# Side-chain replacements in a minibinder against a MOSC domain protein

The target was a MOSC domain-containing protein from Bacilli: MEEPYLHKLFIEKAVPDVTDEVLERRWRGRIYKAEIEEKEWLSHSGLAGDIVEEKRQKREKALFAYPIKHYTYWQEENNDNSIDMGDVGENFSVLEMDEFSVCIGDTYKIGDAIIQVSGPCFRPEKRYCADAFALEMQKSGRTGWYFRVVEEGYIQSKSDMEMIDRPFPALSIAACNEAMYVNKDDLRLTYDLLSCELLSASWKNTLRKRLIQY

The starting design was this 91-residue minibinder: GLEAVERQLRKVEERLAIYVKSLAVYEAHAERYGDIPEDSEDDSPRAKAIKAFHRELGFQARETKSALEEKITHLAILKEELREELERLRQ

The two are predicted to dock like this:
Amino acid sequence: MEEPYLHKLFIEKAVPDVTDEVLERRWRGRIYKAEIEEKEWLSHSGLAGDIVEEKRQKREKALFAYPIKHYTYWQEENNDNSIDMGDVGENFSVLEMDEFSVCIGDTYKIGDAIIQVSGPCFRPEKRYCADAFALEMQKSGRTGWYFRVVEEGYIQSKSDMEMIDRPFPALSIAACNEAMYVNKDDLRLTYDLLSCELLSASWKNTLRKRLIQY
Amino acid sequence: GLEAVERQLRKVEERLAIYVKSLAVYEAHAERYGDIPEDSEDDSPRAKAIKAFHRELGFQARETKSALEEKITHLAILKEELREELERLRQ
């Protein structure tokens, strides 16, 4: 009876210049993001202060969501309890959602806003994670995903996420990750993904580039 | 009141429709990836990686299928309770 749920909400904060020791950490998203419990306005461009390196794609990457259970996985896999919610740079730390249960175009009402799954995270912003860790996220398929914002509104942590539409039930985030990282020979899957109008164009362009290289 | 129960019933019916559609997909995946051959000495590293990923897909499909079946059962019970309440309010 557990339903999709926003447990923690993180937003970008001002930070001083970081030291070389911080930059050598494998995960460091909590240096740049702070947990917020108050209501926040969610615009089509996401949350105030958040930075996306490719600014013209901000709407397709308005919110970065990450499953909380992956933090347990990373703690065990690395024998390291220091990683915790926020460390991959997510805005949404979520329960009862993962890459296998979430599909492209899944649409949710949360607070006053409506959000829609736009694609996997290819990798977190470089300031949040070392390249080696980002590669481990990709190889394991524990990438999280982005939402675009369909209807603006106030949102808050500790909120139910009510699914209101699922236009592509076969195109999970895991299916995207399979095509990108695991089985490039599945032509049917690749065709379906490239044809999906709700899958972000930037992610599809990355898929095309990787297919050409092989 | 009557209108609140009617709205709640519509929401439950809509969610059930989404979950039933999703269940069919995970049932198909559980079957498709339910019996992945063991690695063989002839397998390339890529073939081994594909098999390992497909085993994970099968496991996750079975887990998700079970969770959806539980959610569908719960919503079916709630739907019946709301229908009974609606009948009482219309008398």

The target site included loops around Phe100, Pro169 and Asp186, a strand from Glu162 to Asp165, and helical residues such as Glu178 and Val182. All structures and binding effects here came from computation, not measurement.

Each variant was built on the working design, meaning the best one so far. Initially that was the starting sequence, which could not be placed on the target with confidence.

## Asparagine in place of Tyr33

Think of asparagine in place of Tyr33, in the binder's first helix, as a predicted downgrade to binding. It traded an aromatic ring for a short amide, but neither version docked convincingly, so contacts could not explain the loss.

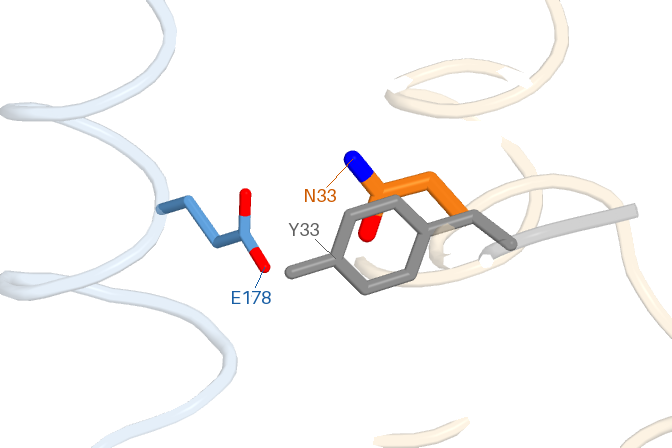
Asparagine (orange) in place of Tyr33 (gray) with target Glu178 (blue), the old binder laid onto the new pose. Throughout, dashed lines are the polar contacts of just the one model drawn; the text counts only contacts that most of the models share.

## Tyrosine in place of Arg46, valine in place of Ala49

Carrying tyrosine in place of Arg46 and valine in place of Ala49, the binder was impaired in predicted binding. The second helix lost a positive charge and gained a branched side chain, while the pose remained uncertain.

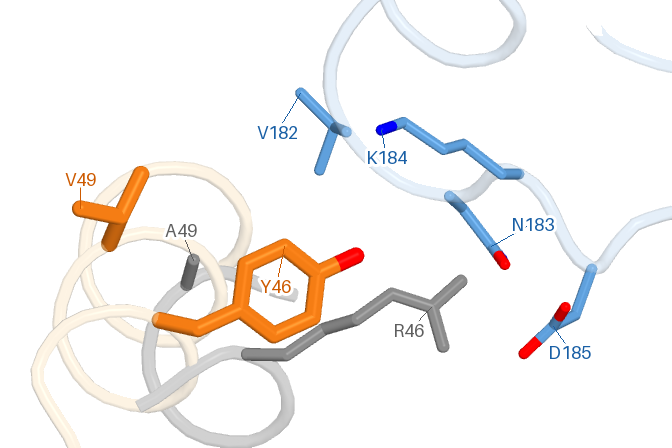
The Arg46-to-tyrosine and Ala49-to-valine replacements, with target Val182, Asn183, Lys184 and Asp185.

## Phenylalanine in place of Tyr26

Consider phenylalanine in place of Tyr26, which worsened modelled binding. This first-helix replacement removed only a hydroxyl, though without a reliable pose I could not tie the loss to a particular hydrogen bond.

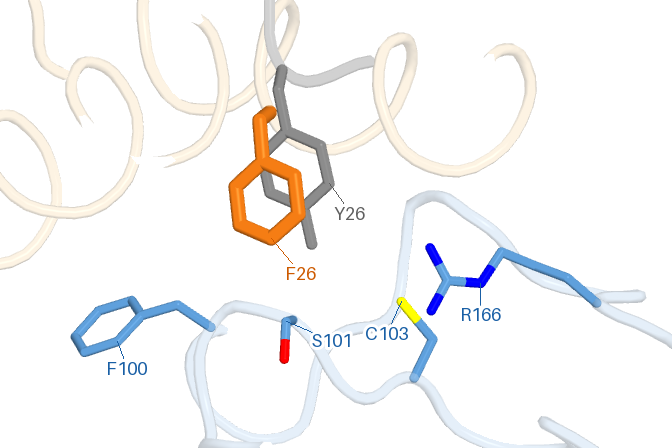
Phenylalanine in place of Tyr26, with target Phe100, Ser101, Cys103 and Arg166.

## Methionine in place of Gln60

Methionine in place of Gln60 amounted to a predicted downgrade. It made this second-helix position more hydrophobic without settling the binder on the target.

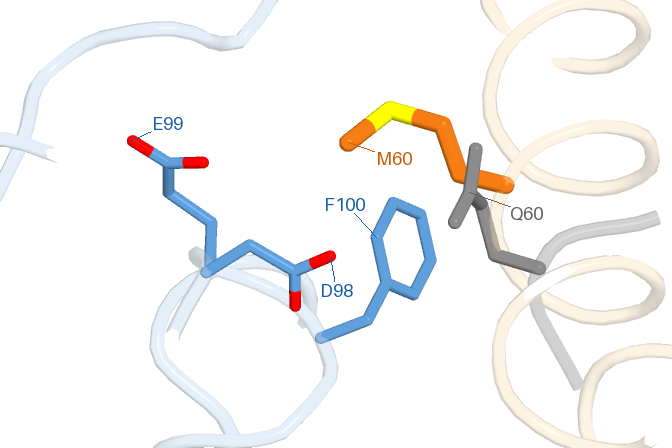
Methionine in place of Gln60, with target Asp98, Glu99 and Phe100.

## Aspartate in place of Arg32, tyrosine in place of Arg46

With aspartate in place of Arg32 and tyrosine in place of Arg46, the binder was expected to bind less well. Each helix lost an arginine, but the placement stayed too doubtful to offer an explanation.

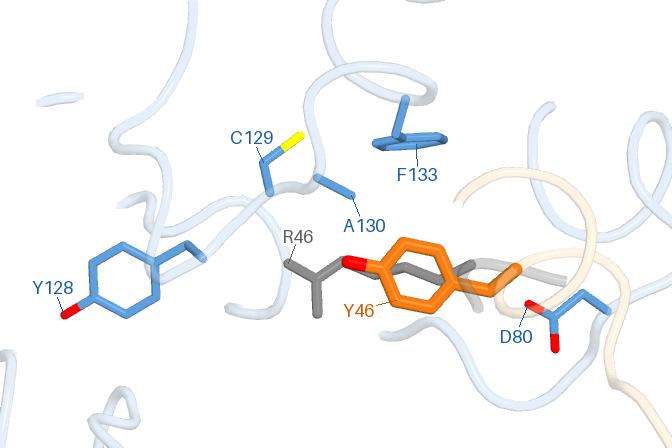
Tyrosine in place of Arg46 with target Tyr128, Cys129 and Phe133, the old binder laid onto the new pose.

## Aspartate in place of Lys21, leucine in place of Ile50

Consider aspartate in place of Lys21 with leucine in place of Ile50, which together worsened predicted binding. One reversed a first-helix charge and the other reshaped a second-helix hydrophobe. No dependable pose emerged, and the starting sequence remained the working design.

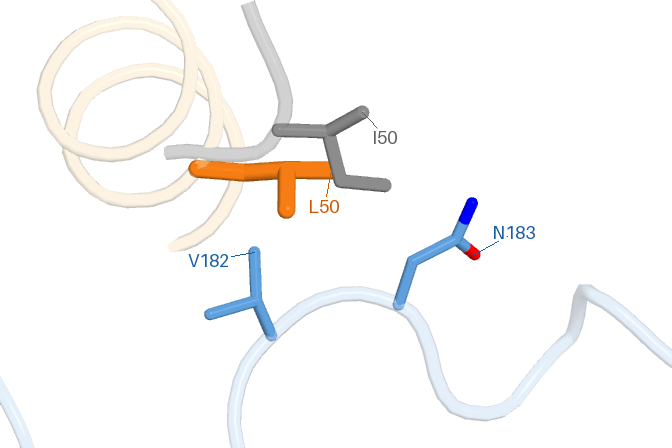
Leucine in place of Ile50, with target Val182 and Asn183.

## Alanine in place of Val25 and Leu57

Think of alanine in place of both Val25 and Leu57 as a predicted upgrade. The binder now docked confidently, with Ala25 in the first helix against target Pro169 and Ala57 in the second against target Phe100. Smaller side chains may have let the helices approach those loops, although neither replacement was tried alone. This became the working design.

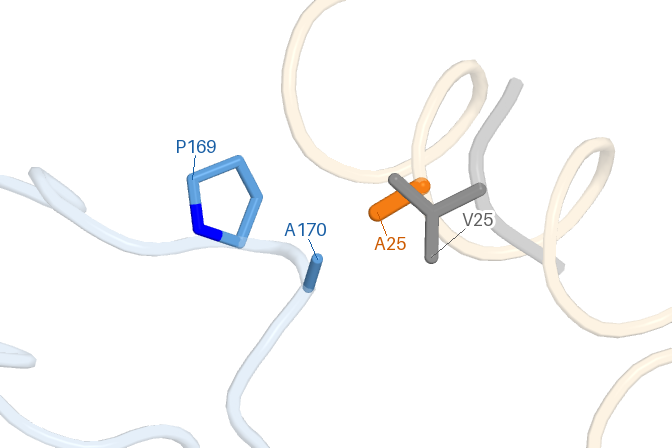
Alanine in place of Val25, with target Pro169 and Ala170.

## Valine in place of Ala49, leucine in place of Phe53

Carrying valine in place of Ala49 and leucine in place of Phe53, the binder was badly impaired in predicted binding and lost its well-defined pose. In the second helix, Ala49 had only grazed target Val182, while Phe53 had rested on target Ala174, Glu178 and Val182. Leucine may have covered that patch poorly, or valine may have crowded it.

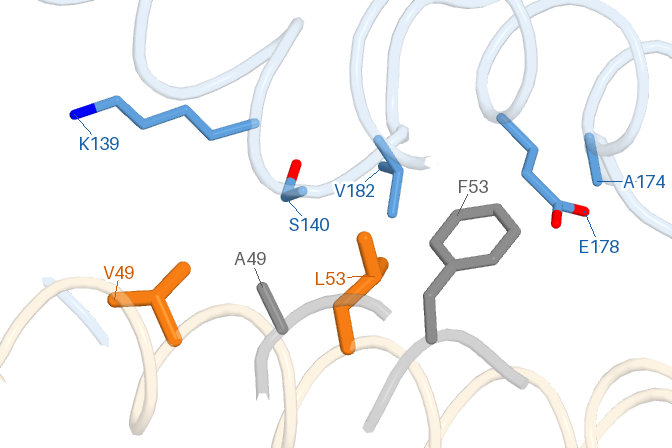
Leucine in place of Phe53 and valine in place of Ala49, with target Ala174, Glu178 and Val182.

## Arginine in place of Glu14

Consider arginine in place of Glu14, which improved modelled binding. The first-helix glutamate had no lasting partner, whereas arginine formed a salt bridge with target Glu162 and lay against target Ile164. Its positive charge and long aliphatic stem plausibly both suited that strand. Binder Phe53 lost touch with target Ala174, and binder Ala57 with target Phe100, but Arg14 joined the working design.

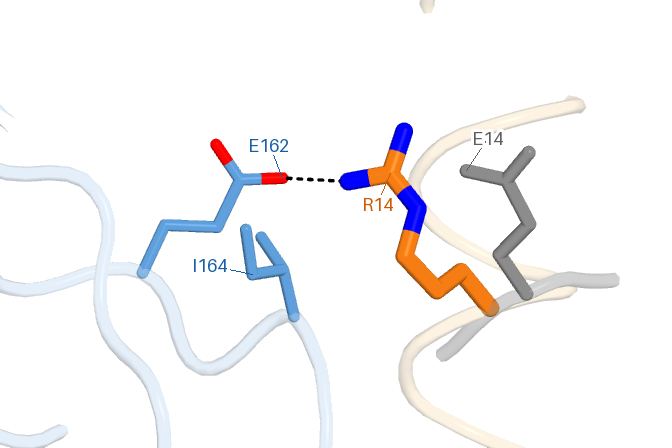
Arginine in place of Glu14, with target Glu162 and Ile164.

## Glutamate in place of Arg14, glutamine in place of Tyr33

Glutamate in place of Arg14 plus glutamine in place of Tyr33 was a large predicted downgrade, leaving no trustworthy pose. It removed the arginine's contacts with target Glu162 and Ile164, and the tyrosine that hydrogen-bonded to target Glu178. The previous working design had docked with Glu14 and differed from this variant only at position 33, which suggested that the tyrosine helped hold the pose.

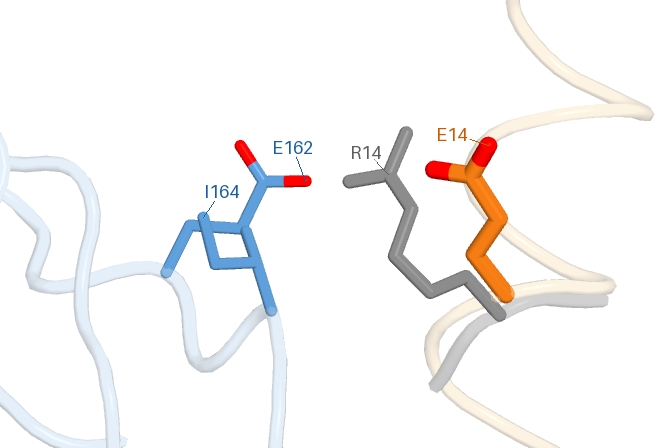
Glutamate in place of Arg14 with target Glu162 and Ile164, the variant laid onto the earlier design's pose.

## Methionine in place of Glu56

With methionine in place of Glu56, the binder was expected to bind less well than the working design. The second-helix glutamate had merely brushed target Phe100. Methionine packed against it, and binder Tyr33 gained packing on target Glu178, so the contacts did not account for the decline.

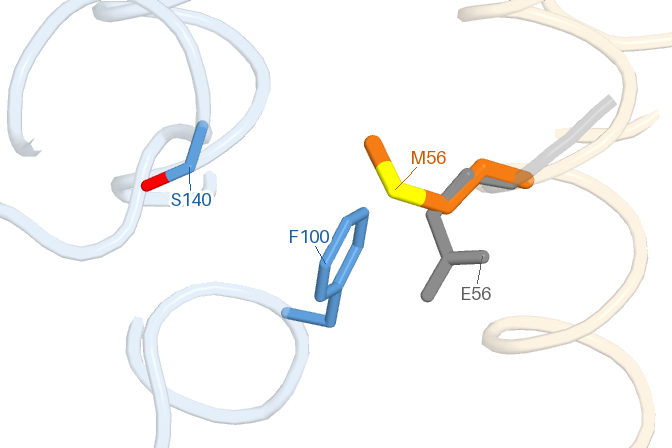
Methionine in place of Glu56, with target Phe100 and Ser140.

## Valine in place of Ile18

Consider valine in place of Ile18, which weakened predicted binding. From the first helix, isoleucine had reached target Met163, Ile164 and Arg166, while valine kept only Met163. Being one carbon smaller probably left it unable to span that surface.

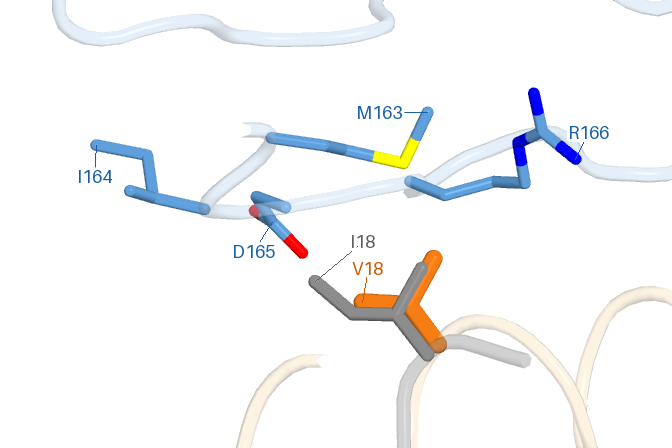
Valine in place of Ile18, with target Met163, Ile164, Asp165 and Arg166.

## Glutamine in place of Arg15, aspartate in place of Ser22

Think of glutamine in place of Arg15 and aspartate in place of Ser22 as a major predicted downgrade. In the first helix, Arg15 had only skimmed target Glu3, while Ser22 had nestled against target Arg166 and hydrogen-bonded to it. The variant no longer docked reliably. Aspartate might have fitted badly despite its complementary charge, but the two effects could not be separated.

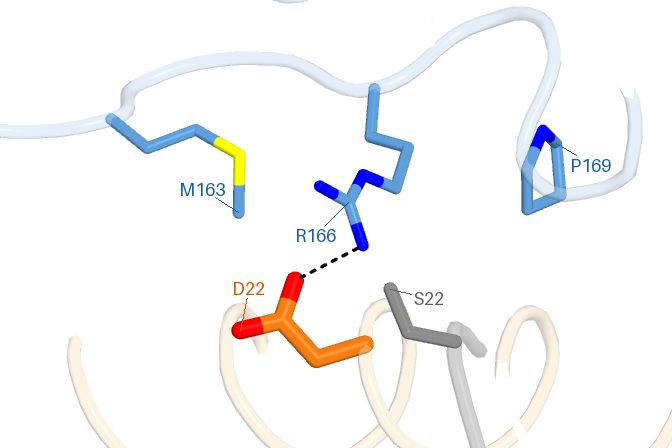
Aspartate in place of Ser22, with target Met163, Arg166 and Pro169.

## Aspartate in place of Arg32

Carrying aspartate in place of Arg32, the binder was essentially unchanged in predicted binding. The first-helix arginine had formed a salt bridge with target Asp186, and aspartate found no steady partner. That bridge apparently contributed little, and the working design kept Arg32.

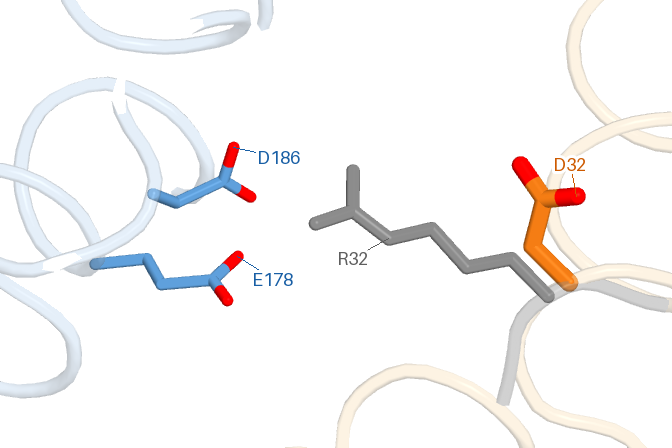
Aspartate in place of Arg32, with target Glu178 and Asp186.

## Methionine in place of Gln60, on the working design

Consider methionine in place of Gln60, which this time left modelled binding about the same. Both side chains leaned on target Phe100, and binder Glu56 gained a salt bridge with target Arg142. Methionine had hurt the starting sequence, so its effect seemed to depend on the background. Gln60 stayed.

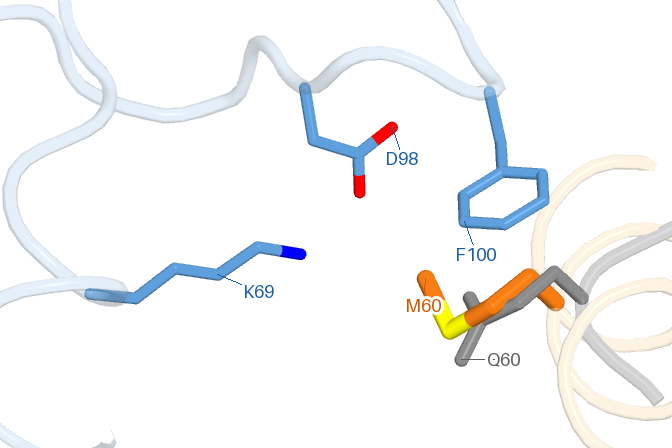
Methionine in place of Gln60, with target Lys69, Asp98 and Phe100.

## Alanine in place of Gln60, isoleucine in place of Thr64

Alanine in place of Gln60 with isoleucine in place of Thr64 was a large predicted upgrade and became the working design. Alanine kept the contact with target Phe100. One turn along the second helix, threonine had made no stable contact, but isoleucine packed against target Phe100 and Ser101. A small residue beside a larger hydrophobe may have matched that loop's shape, though neither could be credited alone.

Binder His54 lost a hydrogen bond to target Glu178, and binder Glu56 gained the bridge to target Arg142. That bridge had also appeared with Met60, so it was unlikely to explain the gain by itself.

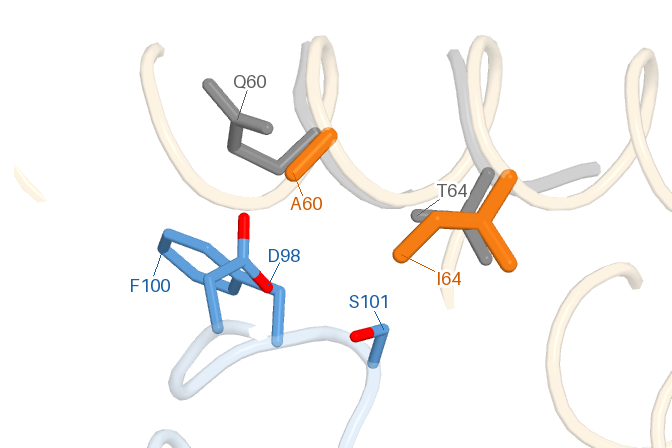
Alanine in place of Gln60 and isoleucine in place of Thr64, with target Asp98, Phe100 and Ser101.

## What this target wants from a binder

The best design carried Arg14, Ala25, Ala57, Ala60 and Ile64, docked confidently, and was predicted to bind far better than the start: GLEAVERQLRKVERRLAIYVKSLAAYEAHAERYGDIPEDSEDDSPRAKAIKAFHREAGFAAREIKSALEEKITHLAILKEELREELERLRQ

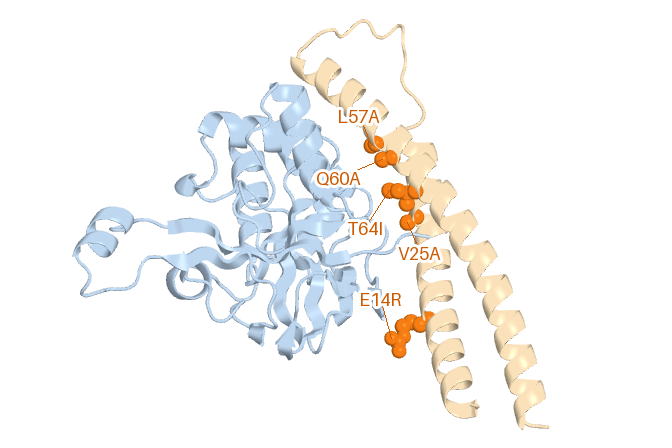
The final complex, with the target pale blue, the binder pale orange and the changed side chains as orange spheres.

The predictions favored close packing around target Phe100, supplied by binder Tyr26, Phe53, Glu56, Ala60 and Ile64. Small side chains were favored as a pair at binder positions 25 and 57, with Ala25 against target Pro169.

Along the target's Glu162 to Asp165 strand, they favored isoleucine at binder position 18 and arginine at 14. Arg14 kept its packing on Ile164 in the final model, though not its salt bridge. Near target Glu178 and Val182, they favored keeping the binder's aromatic Tyr33 and Phe53, and beside target Arg166 its small, polar Ser22. The evidence for Phe53 and Ser22 came only from paired replacements.

The changes to avoid, by these predictions, were shortening binder Ile18, putting an amide at position 33, and using methionine at 56. Extra contact alone did not ensure better modelled binding, and the salt bridge from binder Arg32 appeared dispensable.